The ANTAR domain-containing protein from Streptomyces presents a binder with a mixed chemical problem. Its site is long and helical, with aliphatic and aromatic side chains set among charged ones, so a partner has to cover nonpolar surface while leaving nearby charges hydrated or paired.

Target sequence: MTGGAREQSAERIAALEAEVEQLQRAVASHAVVDQAIGVVIAVGRLRPEQGWEVLKEISQHTNTKLREVAEYVVQGAHCGWLPDEIHHALVSALSRTDPRSGAGEDSGVGSGRNSGVGPLADPGVGSRGDSRADSH

Starting design, a 94-residue minibinder: SAEQEALRRQAKRMEGEAKRLIARAIRLLEELAEKSDGKDAAKLRRLARVVREAGKEIVAAAESGKDPPEFTVEQLGEQIKILRRIVAILEAAQ

Structure prediction before any mutation:
């Protein structure tokens, strides 16, 4: 790269390429997140805005990028496996979320209980039969 | 509810802004391509096509009505920030 106008033009085009790539990624992330919202809505019998909130909570709690959480959720719906951290965060978020009806406890039953086990999860904690699971 | 109605109106305003930014980014990319040599011009025209395709998806998602309005606002906000950066780079080149 030589100095002057050619170097500035090349730097400008590279910057544009990087930003346009980010735009493509933001659009792609939206699509997979949208799919994951649908999965969460179905599993938790939730309203669409609640599905979005559940995904945000999982992402924040696990310090995992939202797109990665969404990819795990969509894959989990297909293959039945989730990393333990993601699974635990999902179950916890669903248990705290107001069900679709808002009326009795017989809504909000999590039908996709546990689809996977990872080494980073706390595998023994939830086995005590605590009655707080997914009763929202 | 009044809150969700306000968010839907906000999403509609943001969709309009996104459309204007997409159109401006495409026009400025094509104008810069006309001022550029062959390889750079080809890159800039390719970027204009990519922005056009991404823009169609942004608008389709916003107009679908399938998403919660809060999610639509969040997604449009991120996309608008990126589009504004693209336009700013292009305007500085004018």
């Amino acid at each position: 790269m030589t100095g002057g106008a050619r170097e500035q033009s090349a730097e400008r085009i590279a910057a544009l390429e990087a930003e346009v790539e980010q735009l493509q990624r933001a659009v792609a992330s939206h699509a997979v997140v949208d799919q994951a919202i649908g999965v969460v809505i179905a599993v938790g019998r939730l309203r669409p805005e609640q599905g979005w909130e559940v995904l945000k909570e999982i992402s924040q709690h696990t310090n995992t990028k939202l797109r990665e959480v969404a990819e795990y959720v969509v894959q989990g719906a297909h293959c039945g496996w989730l990393p333990d951290e993601i699974h635990h965060a999902l179950v916890s978020a669903l248990s705290r979320t107001d069900p679709r009806s808002g009326a009795g406890e017989d809504s909000g039953v999590g039908s996709g209980r546990n689809s996977g086990v990872g080494p980073l999860a706390d595998p023994g904690v939830g086995s005590r039969g605590d009655s707080r699971a997914d009763s929202h | 509810s009044a809150e969700q109605e306000a968010l839907r109106r906000q999403a509609k305003r943001m969709e309009g802004e996104a459309k204007r930014l997409i159109a401006r980014a495409i026009r400025l990319l094509e104008e810069l391509a006309e001022k550029s040599d062959g390889k750079d011009a080809a890159k800039l025209r390719r970027l204009a096509r990519v922005v056009r395709e991404a823009g169609k998806e942004i608008v389709a998602a916003a107009e679908s009505g399938k998403d919660p309005p809060e999610f639509t606002v969040e997604q449009l906000g991120e996309q608008i920030k990126i589009l504004r950066r693209i336009v700013a780079i292009l305007e500085a080149a004018q």

All structures and effects on binding described here were computed, not measured.

In the starting model, the binder's second and third helices lay along the target from R12 to H30. The loop between them and the beginning of the third helix reached the target's I37 and W52. Each candidate was made from the incumbent, the best design so far, and compared with it. Its changes were carried forward only if it ranked higher.

## Candidate 1: E70L

With E70L, predicted affinity stayed where it was. In the binder's third helix, E70 had rested on the target's W52 and formed a salt bridge with K56, while sitting near the like-charged E53. Leucine kept only the tryptophan contact, so losing an attraction and a repulsion together may have balanced out.

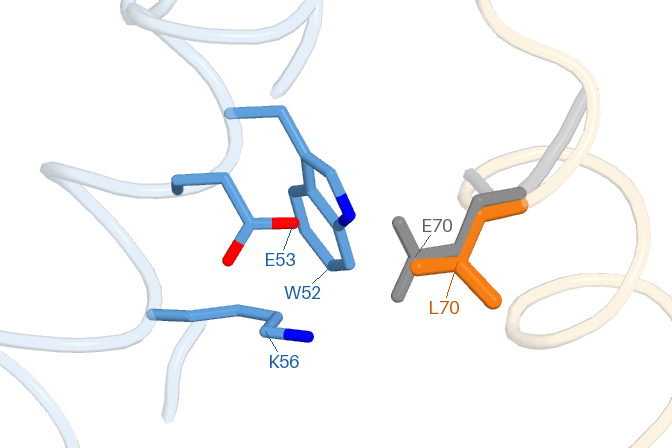
E70L beside target W52, E53 and K56, with the old side chain gray, the new one orange and target residues blue. Dashes in these pictures mark polar contacts in a single prediction; the text follows the consensus of the predictions, so the two can differ.

## Candidate 2: L32M

Against the incumbent, L32M was predicted to leave binding unchanged. The first-helix leucine had only grazed the target's R12. Methionine lay against that arginine, as did the binder's I89, but extra contact with a flexible, charged side chain apparently counted for little.

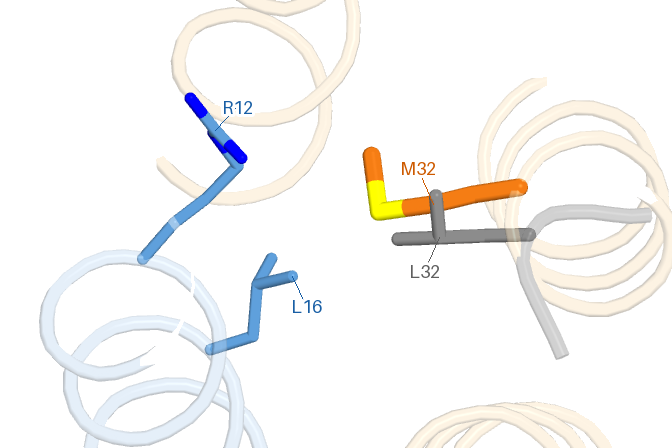
L32M with target R12 and L16.

## Candidate 3: R85K

The R85K variant looked neither better nor worse in the prediction. Lysine kept the positive charge at this third-helix position and still touched the target's E19, but lost arginine's salt bridge to it. Exposed ion pairs compete with water, which may explain why this one seemed dispensable.

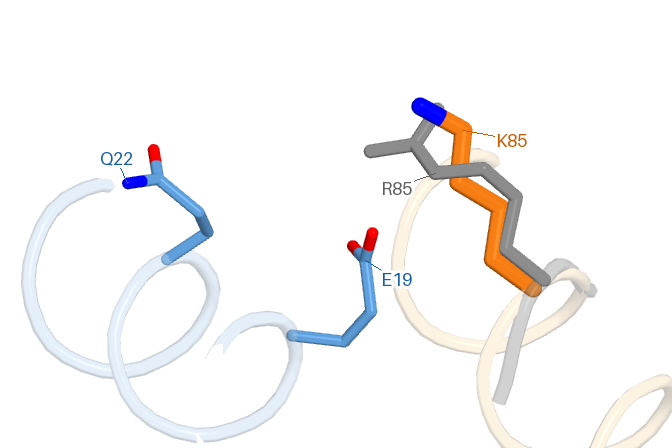
R85K with target E19 and Q22.

## Candidate 4: D40W and F71A

Per the model, D40W with F71A probably left recognition of the target intact. In the second helix, tryptophan kept aspartate's contact with target I13 and added A10. In the third, alanine retained target W52 but gave up phenylalanine's contacts with H30, V33 and I37. Binder K43 gained a salt bridge to target E17, and binder Q75 a hydrogen bond to target H30. These gains may have offset the missing ring, but F71A was never tried alone.

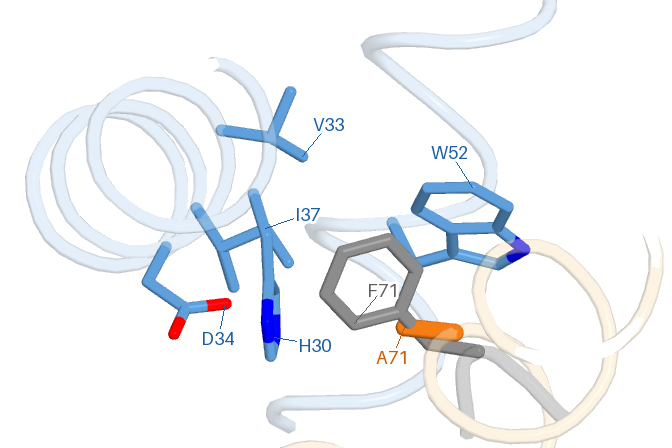
F71A with target H30, V33, D34, I37 and W52.

## Candidate 5: D40L

Once D40L was made, the modelled interaction was preserved. Leucine touched the target's I13, as aspartate had. Binder K43 traded that isoleucine for a salt bridge with target E17, binder L44 also left it, and binder I89 replaced A93 against target R12. The greasier side chain thus reshuffled contacts without evident benefit.

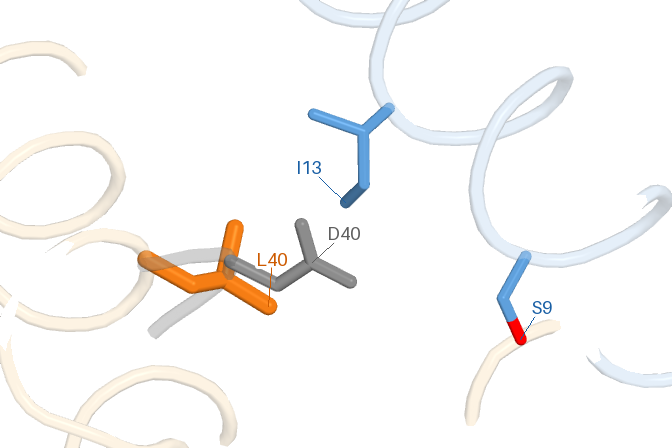
D40L with target S9 and I13.

## Candidate 6: L44S

With L44S, computed affinity held steady. The second-helix leucine had leaned on the target's I13, which the small, polar serine scarcely reached. Binder R46 gained a salt bridge to target E17. Either that compensated, or the leucine contact had contributed little.

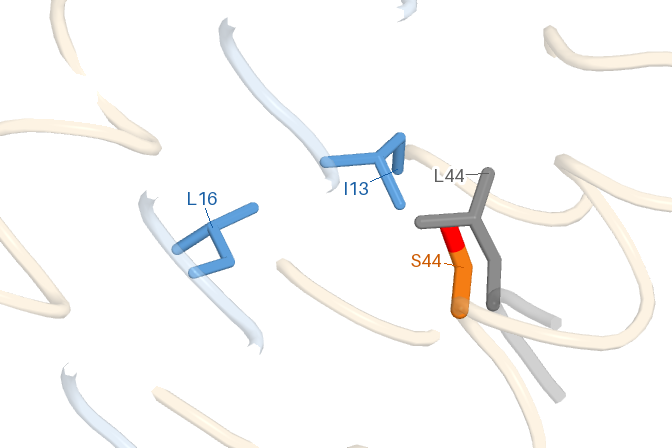
L44S with target I13 and L16.

## Candidate 7: I82V

I82V was predicted to bind about as well as the incumbent. Valine is one carbon smaller than isoleucine, yet it still reached the target's Q22 and L23 from the third helix, and binder Q79 picked up target A26. The smaller branched side chain seemed sufficient.

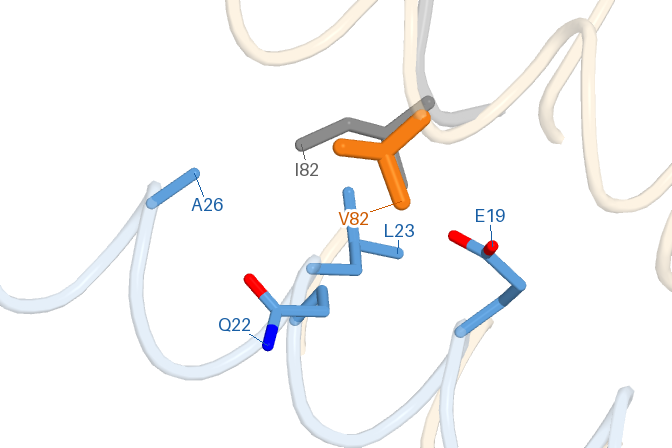
I82V with target E19, Q22, L23 and A26.

## Candidate 8: L47F and I86V

The variant carrying L47F and I86V looked level with the incumbent in the model. In the second helix, phenylalanine added target I13 to leucine's contacts with L16, E17 and V20. In the third, valine kept target E19 but lost V20, as binder V51 also did. Binder R46 paired with target E17, and binder I82 reached target E19. Packing appeared to have been redistributed without improving.

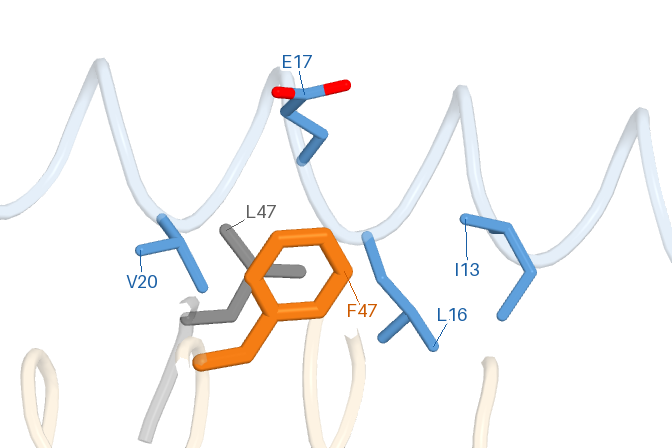
L47F with target I13, L16, E17 and V20.

## Candidate 9: L47D

According to the model, L47D probably left recognition unchanged. Aspartate kept the contact with target V20, lost leucine's packing against L16 and E17, and brought a negative charge close to that glutamate. Chemistry would suggest a penalty, and the contacts did not explain its absence.

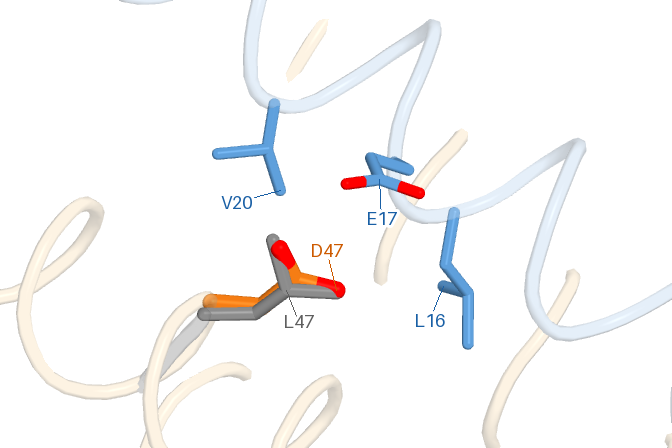
L47D with target L16, E17 and V20, the old binder laid onto the new pose.

## Candidate 10: Q75F

Once Q75F was made, the predicted interaction was strengthened. The third-helix glutamine had already touched the target's H30, and phenylalanine kept that partner, while binder I58 gained target L23. A broad, rigid aromatic ring may fit against histidine better, and it costs less to remove from water than an amide does. Q75F was carried forward in the new incumbent.

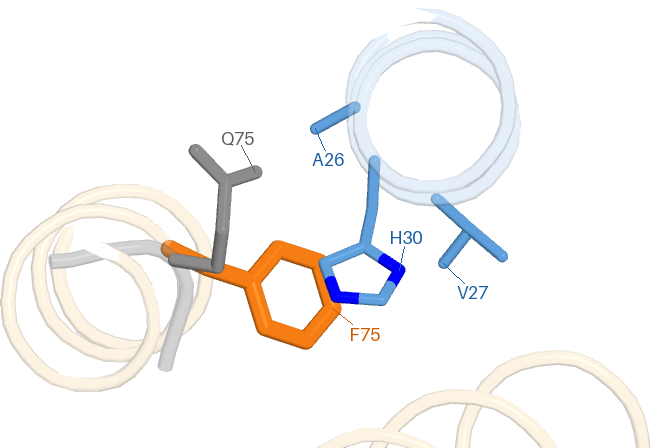
Q75F with target A26, V27 and H30.

## Candidate 11: Q4M

With Q4M, expected affinity remained at the new incumbent's level. Early in the first helix, glutamine had only brushed the target's E49. Methionine made fuller contact, but a nonpolar side chain presumably had little to offer a glutamate at the edge of the site.

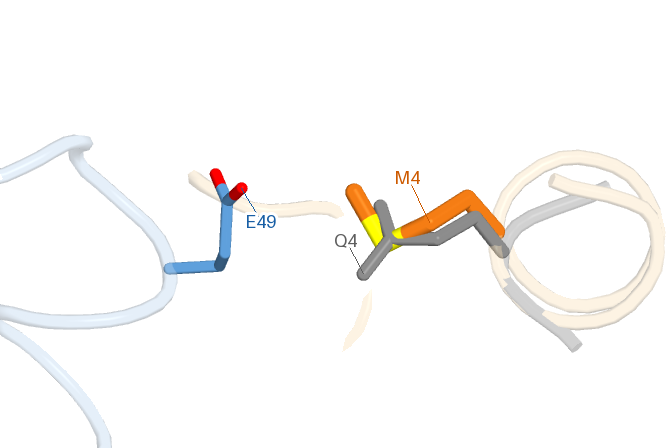
Q4M with target E49.

## Candidate 12: L47M

Relative to the incumbent, L47M was predicted to make no real difference. Methionine covered the target's L16, E17 and V20 just as leucine had. Together with the phenylalanine and aspartate variants, this suggested a tolerant position despite its place within the interface.

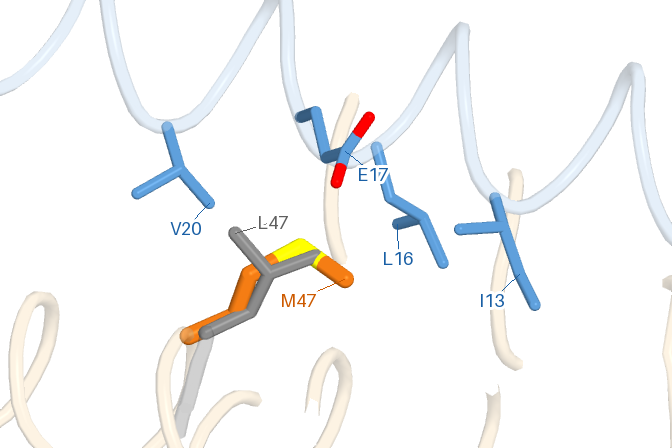
L47M with target I13, L16, E17 and V20.

## Candidate 13: A93E

The A93E variant looked like neither a stronger nor a weaker binder in the calculation. Near the end of the third helix, glutamate lay against the target's R12 as alanine had, and binder L32 also met that arginine. The opposite charges were neighbours but formed no salt bridge.

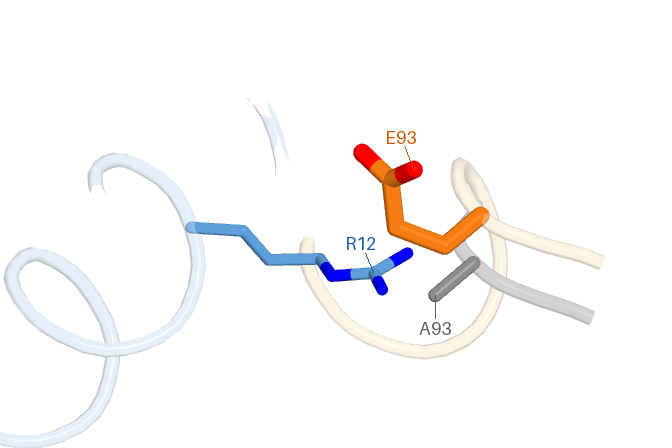
A93E with target R12.

## Candidate 14: A61I and E74Y

Per the model, A61I with E74Y enhanced recognition of the target. In the second helix, isoleucine offered target H30 a larger nonpolar surface than alanine had. In the third, tyrosine kept glutamate's contact with target W52 and extended to L66. Binder D67, F75 and Q79 gained packing against target H30, V27 and A26, respectively, while binder I58 left target L23 and binder E78 left target A26.

Better coverage of this aromatic and aliphatic region was a plausible cause, though neither change was tested separately. Both joined Q75F in the incumbent.

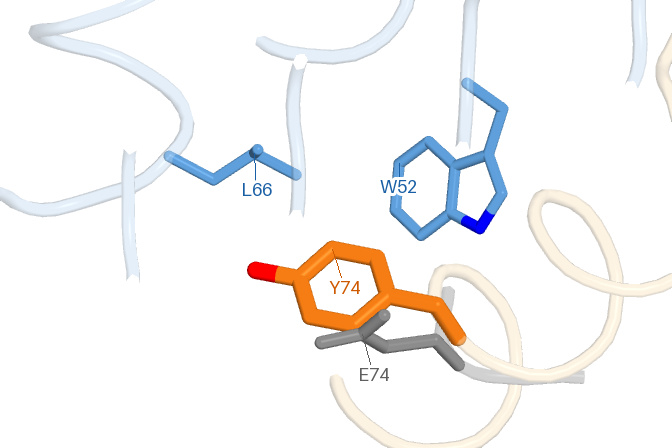
E74Y with target W52 and L66.

## Candidate 15: R85K and L90A

With R85K and L90A, predicted affinity stayed about the same. Lysine again touched target E19 without the salt bridge. Farther along the third helix, alanine nearly lost leucine's contact with target L16, but binder L29 now met that residue and may have filled in.

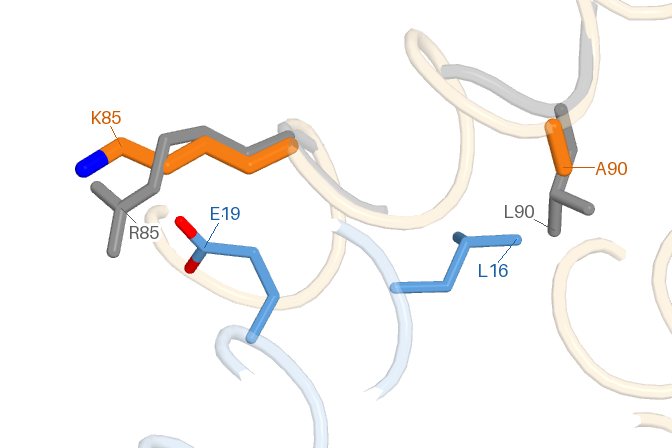
R85K and L90A with target L16 and E19.

## Candidate 16: D40W

Against the incumbent, D40W alone was predicted to leave binding as it was. Tryptophan again added target A10 to the I13 contact, and binder K43 paired with target E17. Aspartate, leucine and tryptophan had all fared alike, suggesting that neither size nor charge mattered much here.

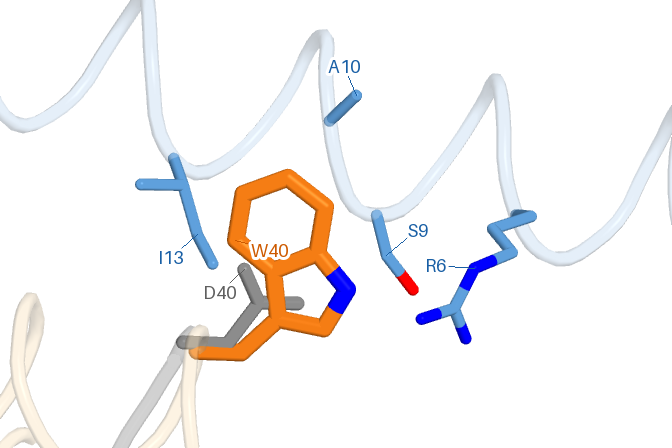
D40W with target R6, S9, A10 and I13.

## Candidate 17: L32Y and D67F

The variant with L32Y and D67F looked like a far worse binder in the model. Where leucine had skimmed the target's R12 and L16, tyrosine formed hydrogen bonds to S9 and R12 and pressed against I13 and L16. In the binder's loop, phenylalanine still touched target H30 but lost aspartate's hydrogen bond to it, and lay against target D34. Like-charge pairings disappeared between binder D67 and target D34, and between binder E70 and target E53.

Much of that sounds favorable, so the contacts did not readily explain the size of the drop. Losing the loop's hydrogen bond, covering a carboxylate with a nonpolar ring or accommodating the tyrosine could each have been costly. Neither change could be singled out, and neither was kept.

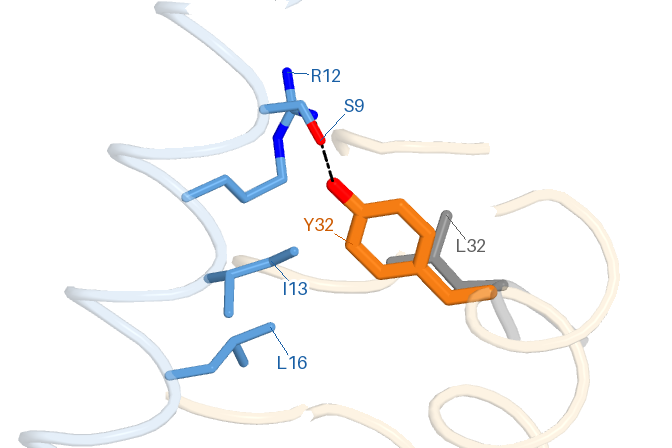
L32Y with target S9, R12, I13 and L16.

## Candidate 18: P68R

Compared with the incumbent, the P68R variant looked like a poorer binder in the prediction. The loop proline had nestled against the target's P48, E49 and W52. Arginine instead touched target I37 and engaged D34 through a salt bridge and a hydrogen bond to its backbone. Binder D67 lost its hydrogen bond and packing with target H30, along with its proximity to D34, while binder I58 and F71 gained target L23 and D34, respectively.

The new interactions apparently could not replace proline's fit, or perhaps its restraint on the loop backbone. The incumbent kept proline.

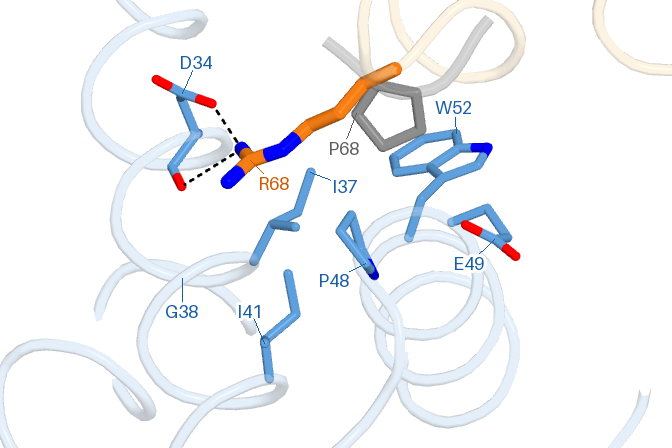
P68R with target D34, I37, P48, E49 and W52 among the residues drawn.

## Candidate 19: A93E

By the model's estimate, A93E probably left recognition intact in this incumbent too. Glutamate kept alanine's contact with target R12 and this time formed a salt bridge, while binder L90 gained a backbone hydrogen bond to the same arginine. Even when formed, this ion pair seemed to add little.

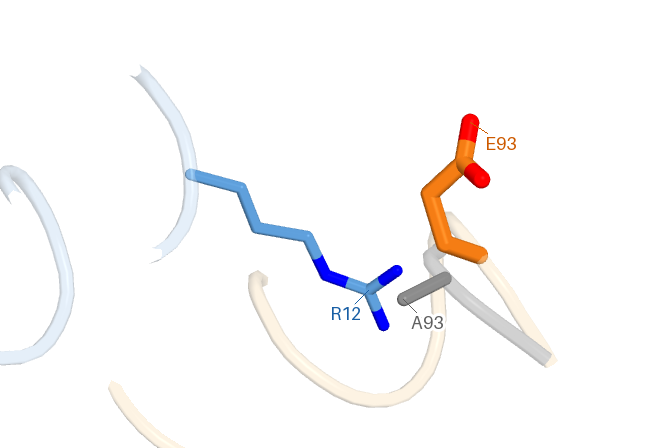
A93E beside target R12.

## What this target wants from a binder

The best design was candidate 14, which carried A61I, E74Y and Q75F and was predicted to bind far better than the start.

Final sequence: SAEQEALRRQAKRMEGEAKRLIARAIRLLEELAEKSDGKDAAKLRRLARVVREAGKEIVAIAESGKDPPEFTVYFLGEQIKILRRIVAILEAAQ

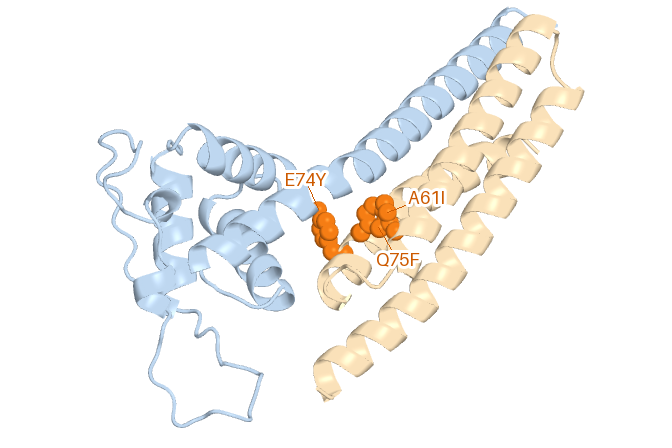
The final complex, with the target pale blue, the binder pale orange and side chains that differ from the start as orange spheres.

The predictions favored large, uncharged side chains around the target's V27, H30, W52 and L66. The clearest case was phenylalanine at binder position 75, which helped by itself. Isoleucine at 61 and tyrosine at 74 were favored as a pair. Binder F71 spanned the same region, although a candidate lacking its ring held level.

In the binder's loop, the predictions favored keeping proline at 68 and, less certainly, a hydrogen-bonding aspartate at 67. Both candidates that ranked lower had lost the bond from binder D67 to target H30, though both disturbed other contacts too. The changes to avoid were P68R and the combination of L32Y with D67F.

Along the target from R12 to L23, binder positions 44, 47, 82, 86 and 90 supplied nonpolar contact but tolerated the substitutions tried. Neither extra bulk at binder position 40 nor a salt bridge from 93 improved predicted binding. Overall, the predictions favored a binder that preserved its loop and placed aromatic and branched nonpolar side chains against the target's histidine and tryptophan.